# Nanobody substitutions at the surface of a HigA antitoxin

The target is a HigA family addiction module antidote protein from Alphaproteobacteria, possibly a single domain of it. The site is a mostly helical surface combining glutamates with nonpolar and aromatic side chains, and the binder is a 119-residue nanobody. All structures and binding effects reported here are computed, and none has been measured.

Target sequence: MPRTRTHPGEVLREEFMKPLNLSANALALALRVPATRIGDIIRTEKPRAVTADTAIRLARYFGTSPEFWLNLQSAYDLSCTLADRGAAIERDVRPRKEVAA

Starting binder: EVQLVESGGGLVQPGGSLRLSCAASGRNFNIINDGWFRQAPGQEREFVALITGIYQPADYSDSAKGRFTISRDNAKNTVYLQMNSLKPEDTGVYFCAALDASPTLERYWGQGTQVTVSS

Predicted starting complex, target first:
Amino acid sequence: MPRTRTHPGEVLREEFMKPLNLSANALALALRVPATRIGDIIRTEKPRAVTADTAIRLARYFGTSPEFWLNLQSAYDLSCTLADRGAAIERDVRPRKEVAA
Amino acid sequence: EVQLVESGGGLVQPGGSLRLSCAASGRNFNIINDGWFRQAPGQEREFVALITGIYQPADYSDSAKGRFTISRDNAKNTVYLQMNSLKPEDTGVYFCAALDASPTLERYWGQGTQVTVSS
Repeated sequence: MPRTRTHPGEVLREEFMKPLNLSANALALALRVPATRIGDIIRTEKPRAVTADTAIRLARYFGTSPEFWLNLQSAYDLSCTLADRGAAIERDVRPRKEVAA
Repeated sequence: EVQLVESGGGLVQPGGSLRLSCAASGRNFNIINDGWFRQAPGQEREFVALITGIYQPADYSDSAKGRFTISRDNAKNTVYLQMNSLKPEDTGVYFCAALDASPTLERYWGQGTQVTVSS
């Protein structure tokens, strides 16, 4: 049974913002982005995706690589898509080099 | 005041392994993330690996991916870097770094441990 991976917004909220007592508004100001962007990324319901632009800003501010955030997002997206549509895609798309499958 | 002490460096043959340790002391255990950086003579200090404290996702440089593993033991207040398949290019001084949950958001550094990979 596939499990959804942790969204980068949860990591941002729990591992960075909460320990630093850093509000969404304060972080948004530091990153030079609208406050709603941060709030939407860290919310528990329908979290907003971390884009390359946001990943670069987070990386610079917190001292990670941009890929840290993007890889979390990709893992989340892949896990969700596999759970939701994986079987259908496997049925509909044949591998290019299918010889023994 | 946070103090970081690296250990585990040494001389190793190509293809060998080393495990670096970074013990933290004098802190309140609010370290947000820990990392490893390295510096070869005449080069800038470069990122190697980072790990967070709660969910512990790890971040690696391209040169470290697949060969190095960062891990964290919160009970011992210690971060590890397991380095496998070492190459001469990995030679340098390895520094432990920590991002502390303080209002200043400053990174603390250890003194470094020498890793030398040669035949």

Residues are numbered sequentially along each chain, not by an antibody scheme. Every substitution is in the binder, and each candidate is built on and compared with the incumbent, the best design so far.

(1) In this binder, T52H/D59L/A101L is predicted to reduce binding. In the incumbent, T52 hydrogen-bonds to target E15, D59 hydrogen-bonds to target S65, and A101 rests on target P19. The candidate cannot be placed reliably on the target. Histidine may crowd the space threonine fills, and a leucine side chain cannot replace the hydrogen bonds of aspartate.

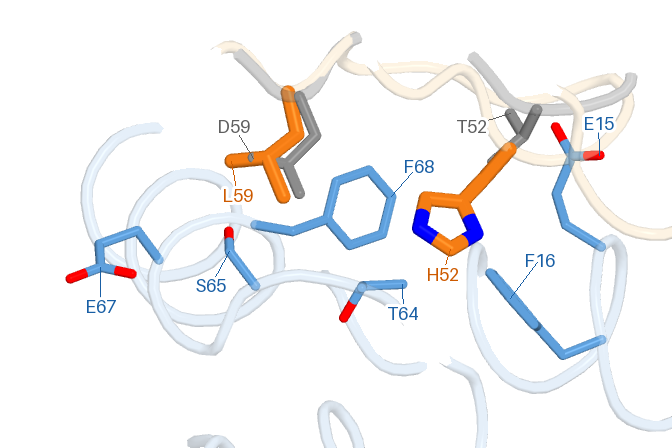
D59L and T52H overlaid on the incumbent's pose near target E15, S65 and F68, with old side chains gray, new ones orange and target residues blue. Each close-up shows one of several predicted models, with close polar atoms joined by dashes; the discussion ignores those that don't recur across predictions.

(2) L50V/D59E within the binding region is predicted to disfavor binding. L50 only grazes target G63 and F68, whereas D59 bonds to target S65 and lies against F68. No dependable pose emerges. Glutamate keeps the charge but adds a methylene, so reach may matter at position 59, although L50V could also be responsible.

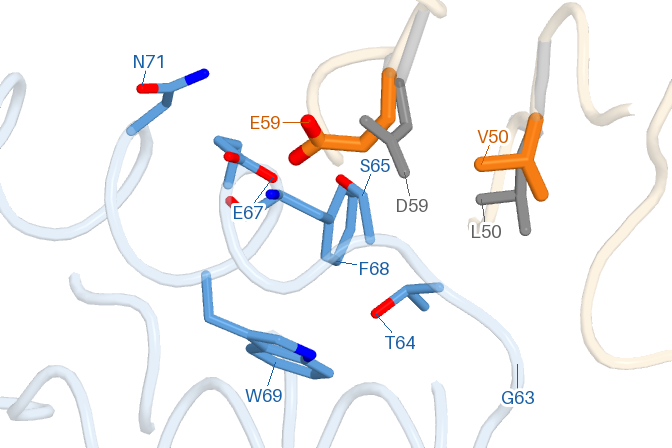
D59E and L50V overlaid on the incumbent's pose near target G63, S65 and F68.

(3) With I54V/Q56N, the binder is expected to bind more weakly than the incumbent. Both original residues hydrogen-bond to target E15 through their backbones, and I54 also leans against it. The candidate's placement is uncertain. Shorter side chains could in principle keep backbone bonds, so an effect on the shape of CDR2 is one possible cause.

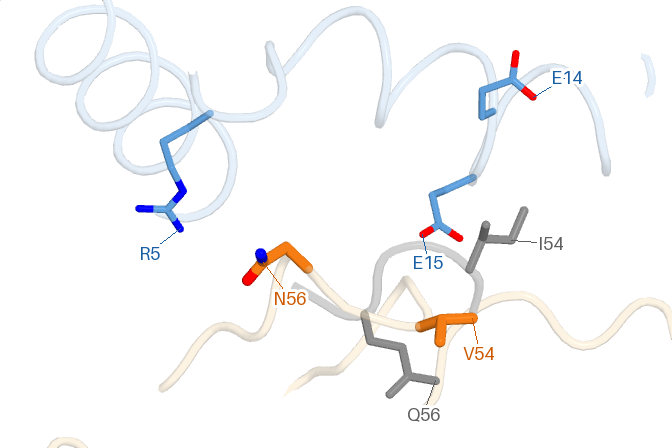
I54V and Q56N overlaid on the incumbent's pose beside target R5, E14 and E15.

(4) Once I54Y/A58P/S102T is in the sequence, predicted affinity is lower. Of the replaced residues, only I54 makes substantial contact, with target E15; A58 and S102 merely brush target F68 and L20. The bound arrangement is unresolved. An aromatic ring may suit the glutamate-rich surroundings of position 54 poorly, but that change is not isolated.

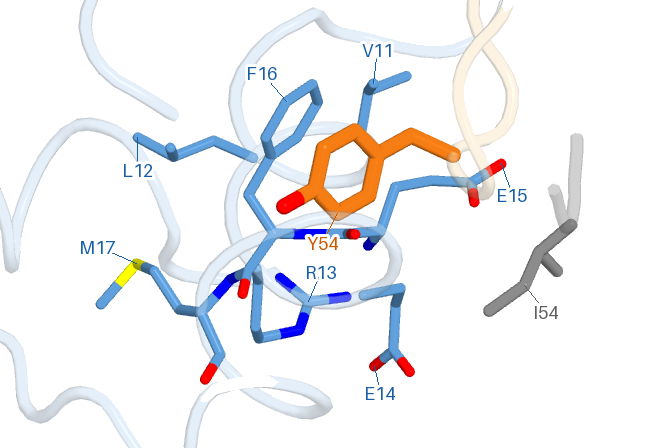
I54Y overlaid on the incumbent's pose near target R13, E14 and E15.

(5) G53E/I54V/A58H is evaluated for its effect on binding, and the prediction is unfavorable. G53 and I54 both make backbone bonds to target E15, while A58 is peripheral. The model finds no convincing pose. G53E brings a negative charge toward target E14 and E15, making repulsion plausible, though I54V is also shared with candidate 3.

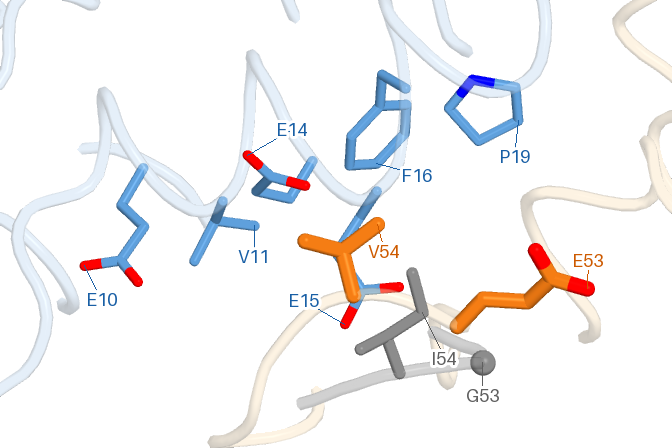
I54V and G53E overlaid on the incumbent's pose near target E10, E14 and E15.

(6) Modeled on its own, A101L appears to enhance binding. Leucine contacts target P19 as alanine does, probably covering more of its nonpolar ring, and binder I54 gains contact with target E14. The result suggests that the loss in candidate 1 comes from T52H, D59L or both. This candidate becomes the incumbent.

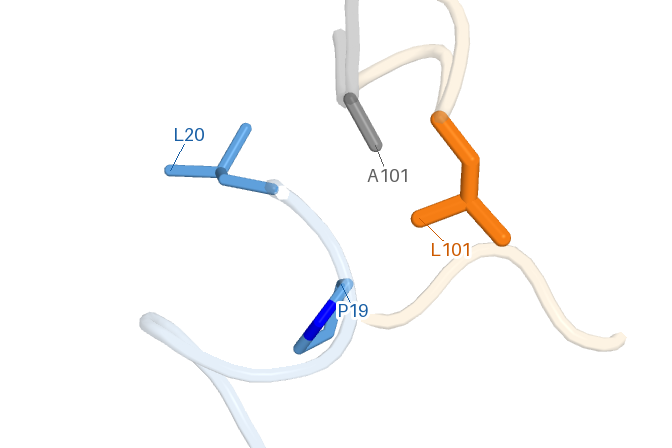
A101L beside target P19 and L20.

(7) In this binder, I32V/N33L is predicted to reduce binding sharply. In the current incumbent, I32 has no persistent target contact and N33 only skims target E15 and F16. The candidate has no reliable pose, and such sparse contacts do not explain so large a loss.

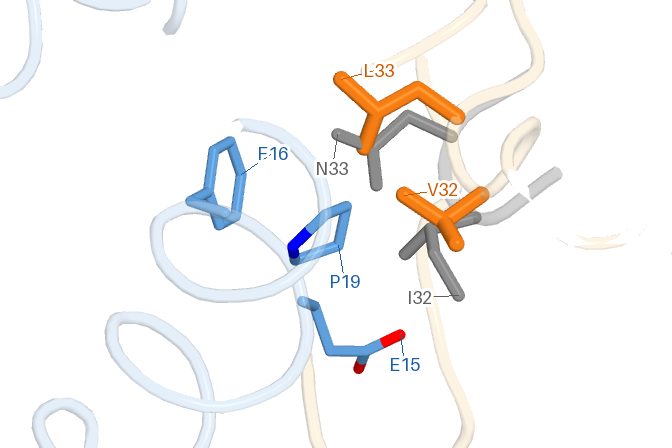
N33L and I32V overlaid on the incumbent's pose near target E15, F16 and P19.

(8) G53R/L105I within the binding region strongly disfavors binding in the model. G53 supplies a backbone bond to target E15, and L105 sits against target L20. One substitution restricts a flexible backbone and the other moves a side-chain branch point, but without a trustworthy pose neither can be assigned the loss.

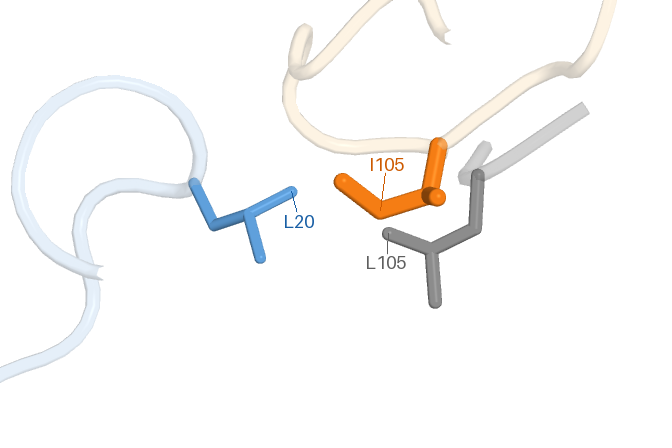
L105I overlaid on the incumbent's pose next to target L20.

(9) With N33L/P57I, the binder is expected to bind more strongly than the incumbent. L33 packs against target F16, which asparagine hardly reaches, and I57 keeps proline's contacts with target V11, F68 and L72. Binder I32 now meets target F16 and L20 and binder L50 meets target T64, while I54 loses target E14. Better nonpolar coverage is a likely reason, although candidate 7 shows that N33L does not ensure a gain. Both substitutions carry forward.

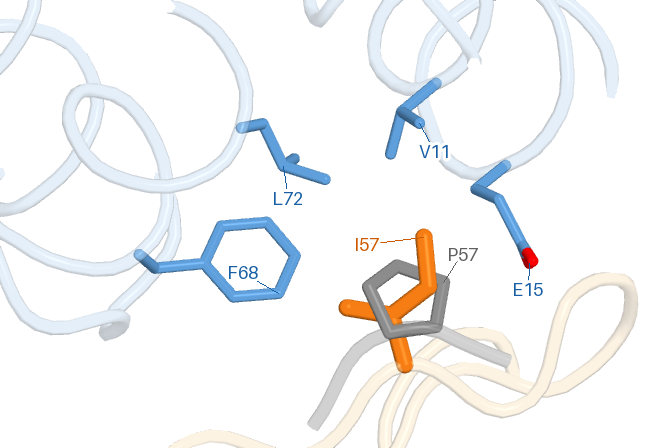
P57I among target V11, E15, F68 and L72.

(10) Once D34M/G53R is in the sequence, predicted affinity is much higher. Position 34 has no stable target contact before or after, R53 keeps glycine's backbone bond to target E15, and binder L50 loses target T64. These contacts do not explain the gain. Removing a negative charge and adding a positive one may suit the acidic site, but G53R also appears in the much weaker candidate 8, so context seems to matter. This is the new incumbent.

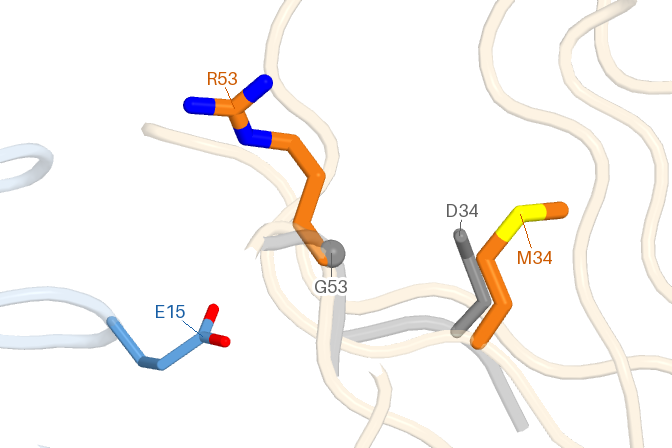
G53R and D34M with target E15.

(11) I54N/Y55I/D59A is evaluated for its effect on binding, and the prediction is strongly unfavorable. In the incumbent, I54 lies against target E15, Y55 hydrogen-bonds to target E10 and packs across the neighboring helix surface, and D59 bonds to target S65. The candidate cannot be positioned with confidence. Losing both the tyrosine hydroxyl and the aspartate carboxylate probably removes two anchors at once.

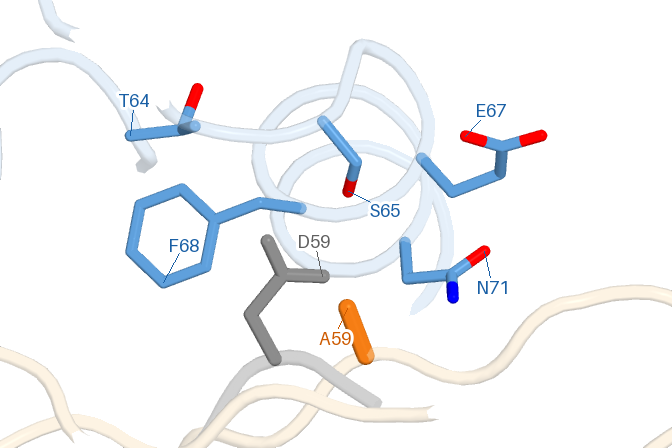
D59A near target T64, S65 and F68.

(12) The model of A58P/D100A/L105I indicates enhanced binding. Positions 58 and 100 stay marginal, near target F68 and L20 respectively. I105 keeps target L20 and exchanges target Y61 and F62 for L22, while binder Y55 loses target E14 and binder L101 loses target P19. The contacts give no clear cause; a stiffer CDR2 or one less negative charge could contribute. A58P and L105I each appear in an earlier, weaker candidate, so the benefit is credited only to the combination, which is retained.

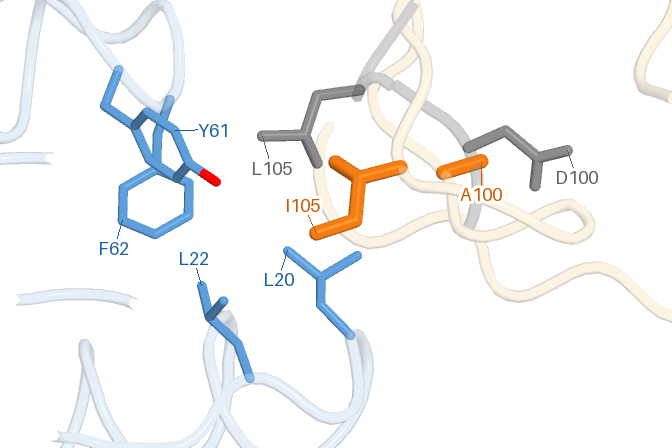
L105I and D100A near target L20, L22, Y61 and F62.

(13) In this binder, I32V/T52D/R53Y is predicted to reduce binding greatly. The incumbent's I32 covers target F16, P19 and L20, while T52 and R53 both bond to target E15. No credible pose results. T52D places a carboxylate where a hydroxyl pairs with glutamate, and R53Y removes a nearby positive charge, so electrostatic mismatch is a reasonable inference.

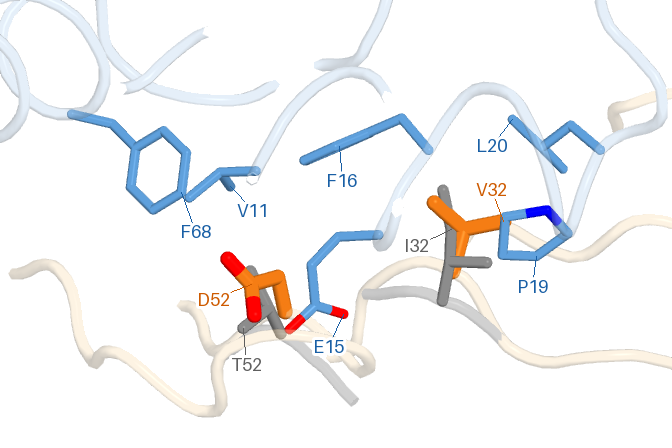
I32V and T52D overlaid on the incumbent's pose near target E15, F16, L20 and F68.

(14) I32M/Y55Q/R107H within the binding region is predicted to disfavor binding strongly. M32 keeps target P19 and L20 but loses F16. Q55 holds on to target E15 but gives up tyrosine's hydrogen bond and packing with target E10, and position 107 remains peripheral. Binder T52 also loses target F16, and binder L101 loses target L20. The loss probably reflects weakening at both E10 and the nonpolar patch.

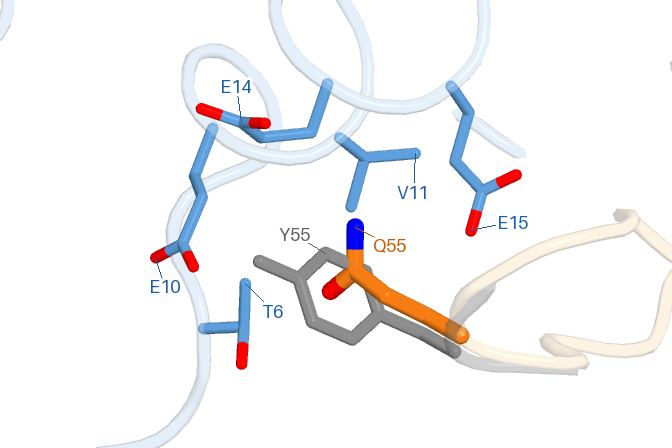
Y55Q near target E10, V11, E14 and E15.

(15) With I31P/I32V/I54K/Q56L, the binder is expected to bind more strongly than the incumbent. K54 trades isoleucine's packing on target E15 for a salt bridge with target E14, keeping the backbone bond. V32 retains target F16, P19 and L20 and adds E15, and binder Y55 regains target E14. Position 31 stays clear of the target and position 56 marginal. The salt bridge is a plausible contributor, though not isolated, and I32V, present in candidates 7 and 13, is evidently tolerated here. All four carry forward.

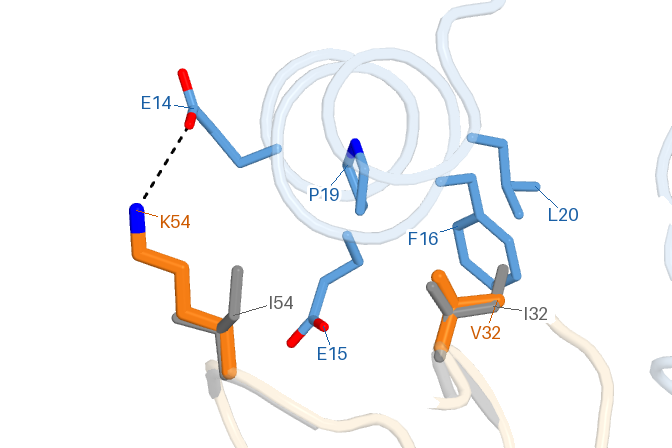
I32V and I54K beside target E14, E15, F16, P19 and L20.

(16) Once K54H/Y55W/L56F/D59P is in the sequence, predicted affinity is far lower. The binder adopts a different pose. H54 makes a backbone bond to target G63, W55 moves to target F16, L20 and F62, P59 meets target L20, and F56 has no lasting contact. These new contacts apparently cannot compensate for the lost bonds to target E10, E14, E15 and S65, and the incumbent stands.

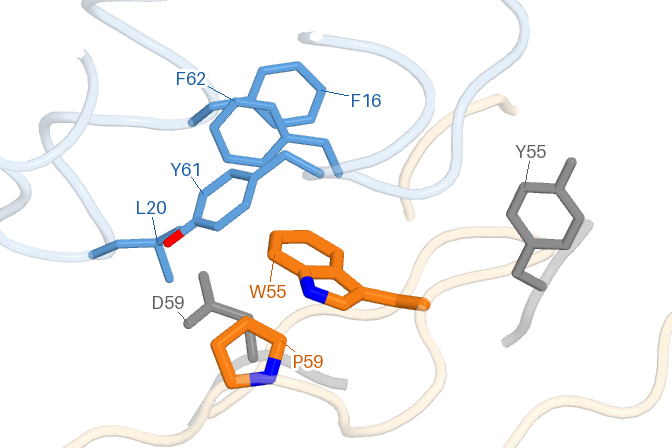
Y55W and D59P near target F16, L20, Y61 and F62, with the incumbent overlaid on the new pose.

Candidate 15 is the best design overall, with a confidently modeled interface and far better predicted binding than the starting binder.

Final binder: EVQLVESGGGLVQPGGSLRLSCAASGRNFNPVLMGWFRQAPGQEREFVALITRKYLIPDYSDSAKGRFTISRDNAKNTVYLQMNSLKPEDTGVYFCAALALSPTIERYWGQGTQVTVSS

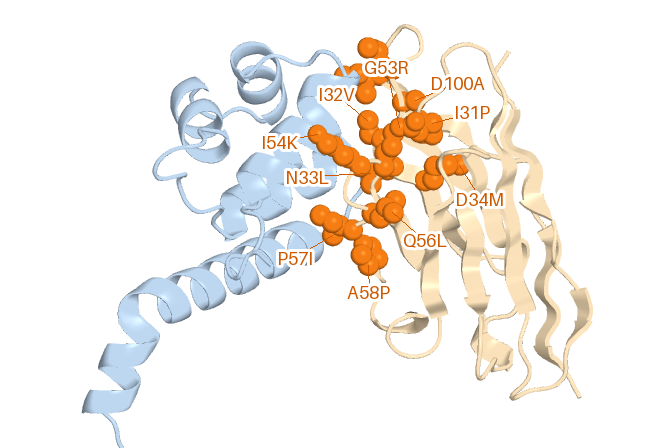
The final complex, with the target pale blue, the binder pale orange and side chains that differ from the start as orange spheres.

The predictions favor a binder whose CDR2 complements the target's glutamates. Target E15 takes hydrogen bonds from binder T52 and the backbone of positions 53–55, target E14 pairs with lysine at 54, and target E10 bonds to tyrosine at 55. Aspartate at binder position 59 secures target S65. Around these polar anchors, aliphatic side chains are favored: binder V32 and L33 on target F16, I57 on target V11, F68 and L72, L99 on target F62, and L101 and I105 on target L20. Only A101L is tested alone, so the other preferences rest on combinations and modeled contacts. The predictions argue against acidic residues at binder positions 52 and 53 and against replacing T52, Y55 or D59, since every candidate that does either ranks below its incumbent.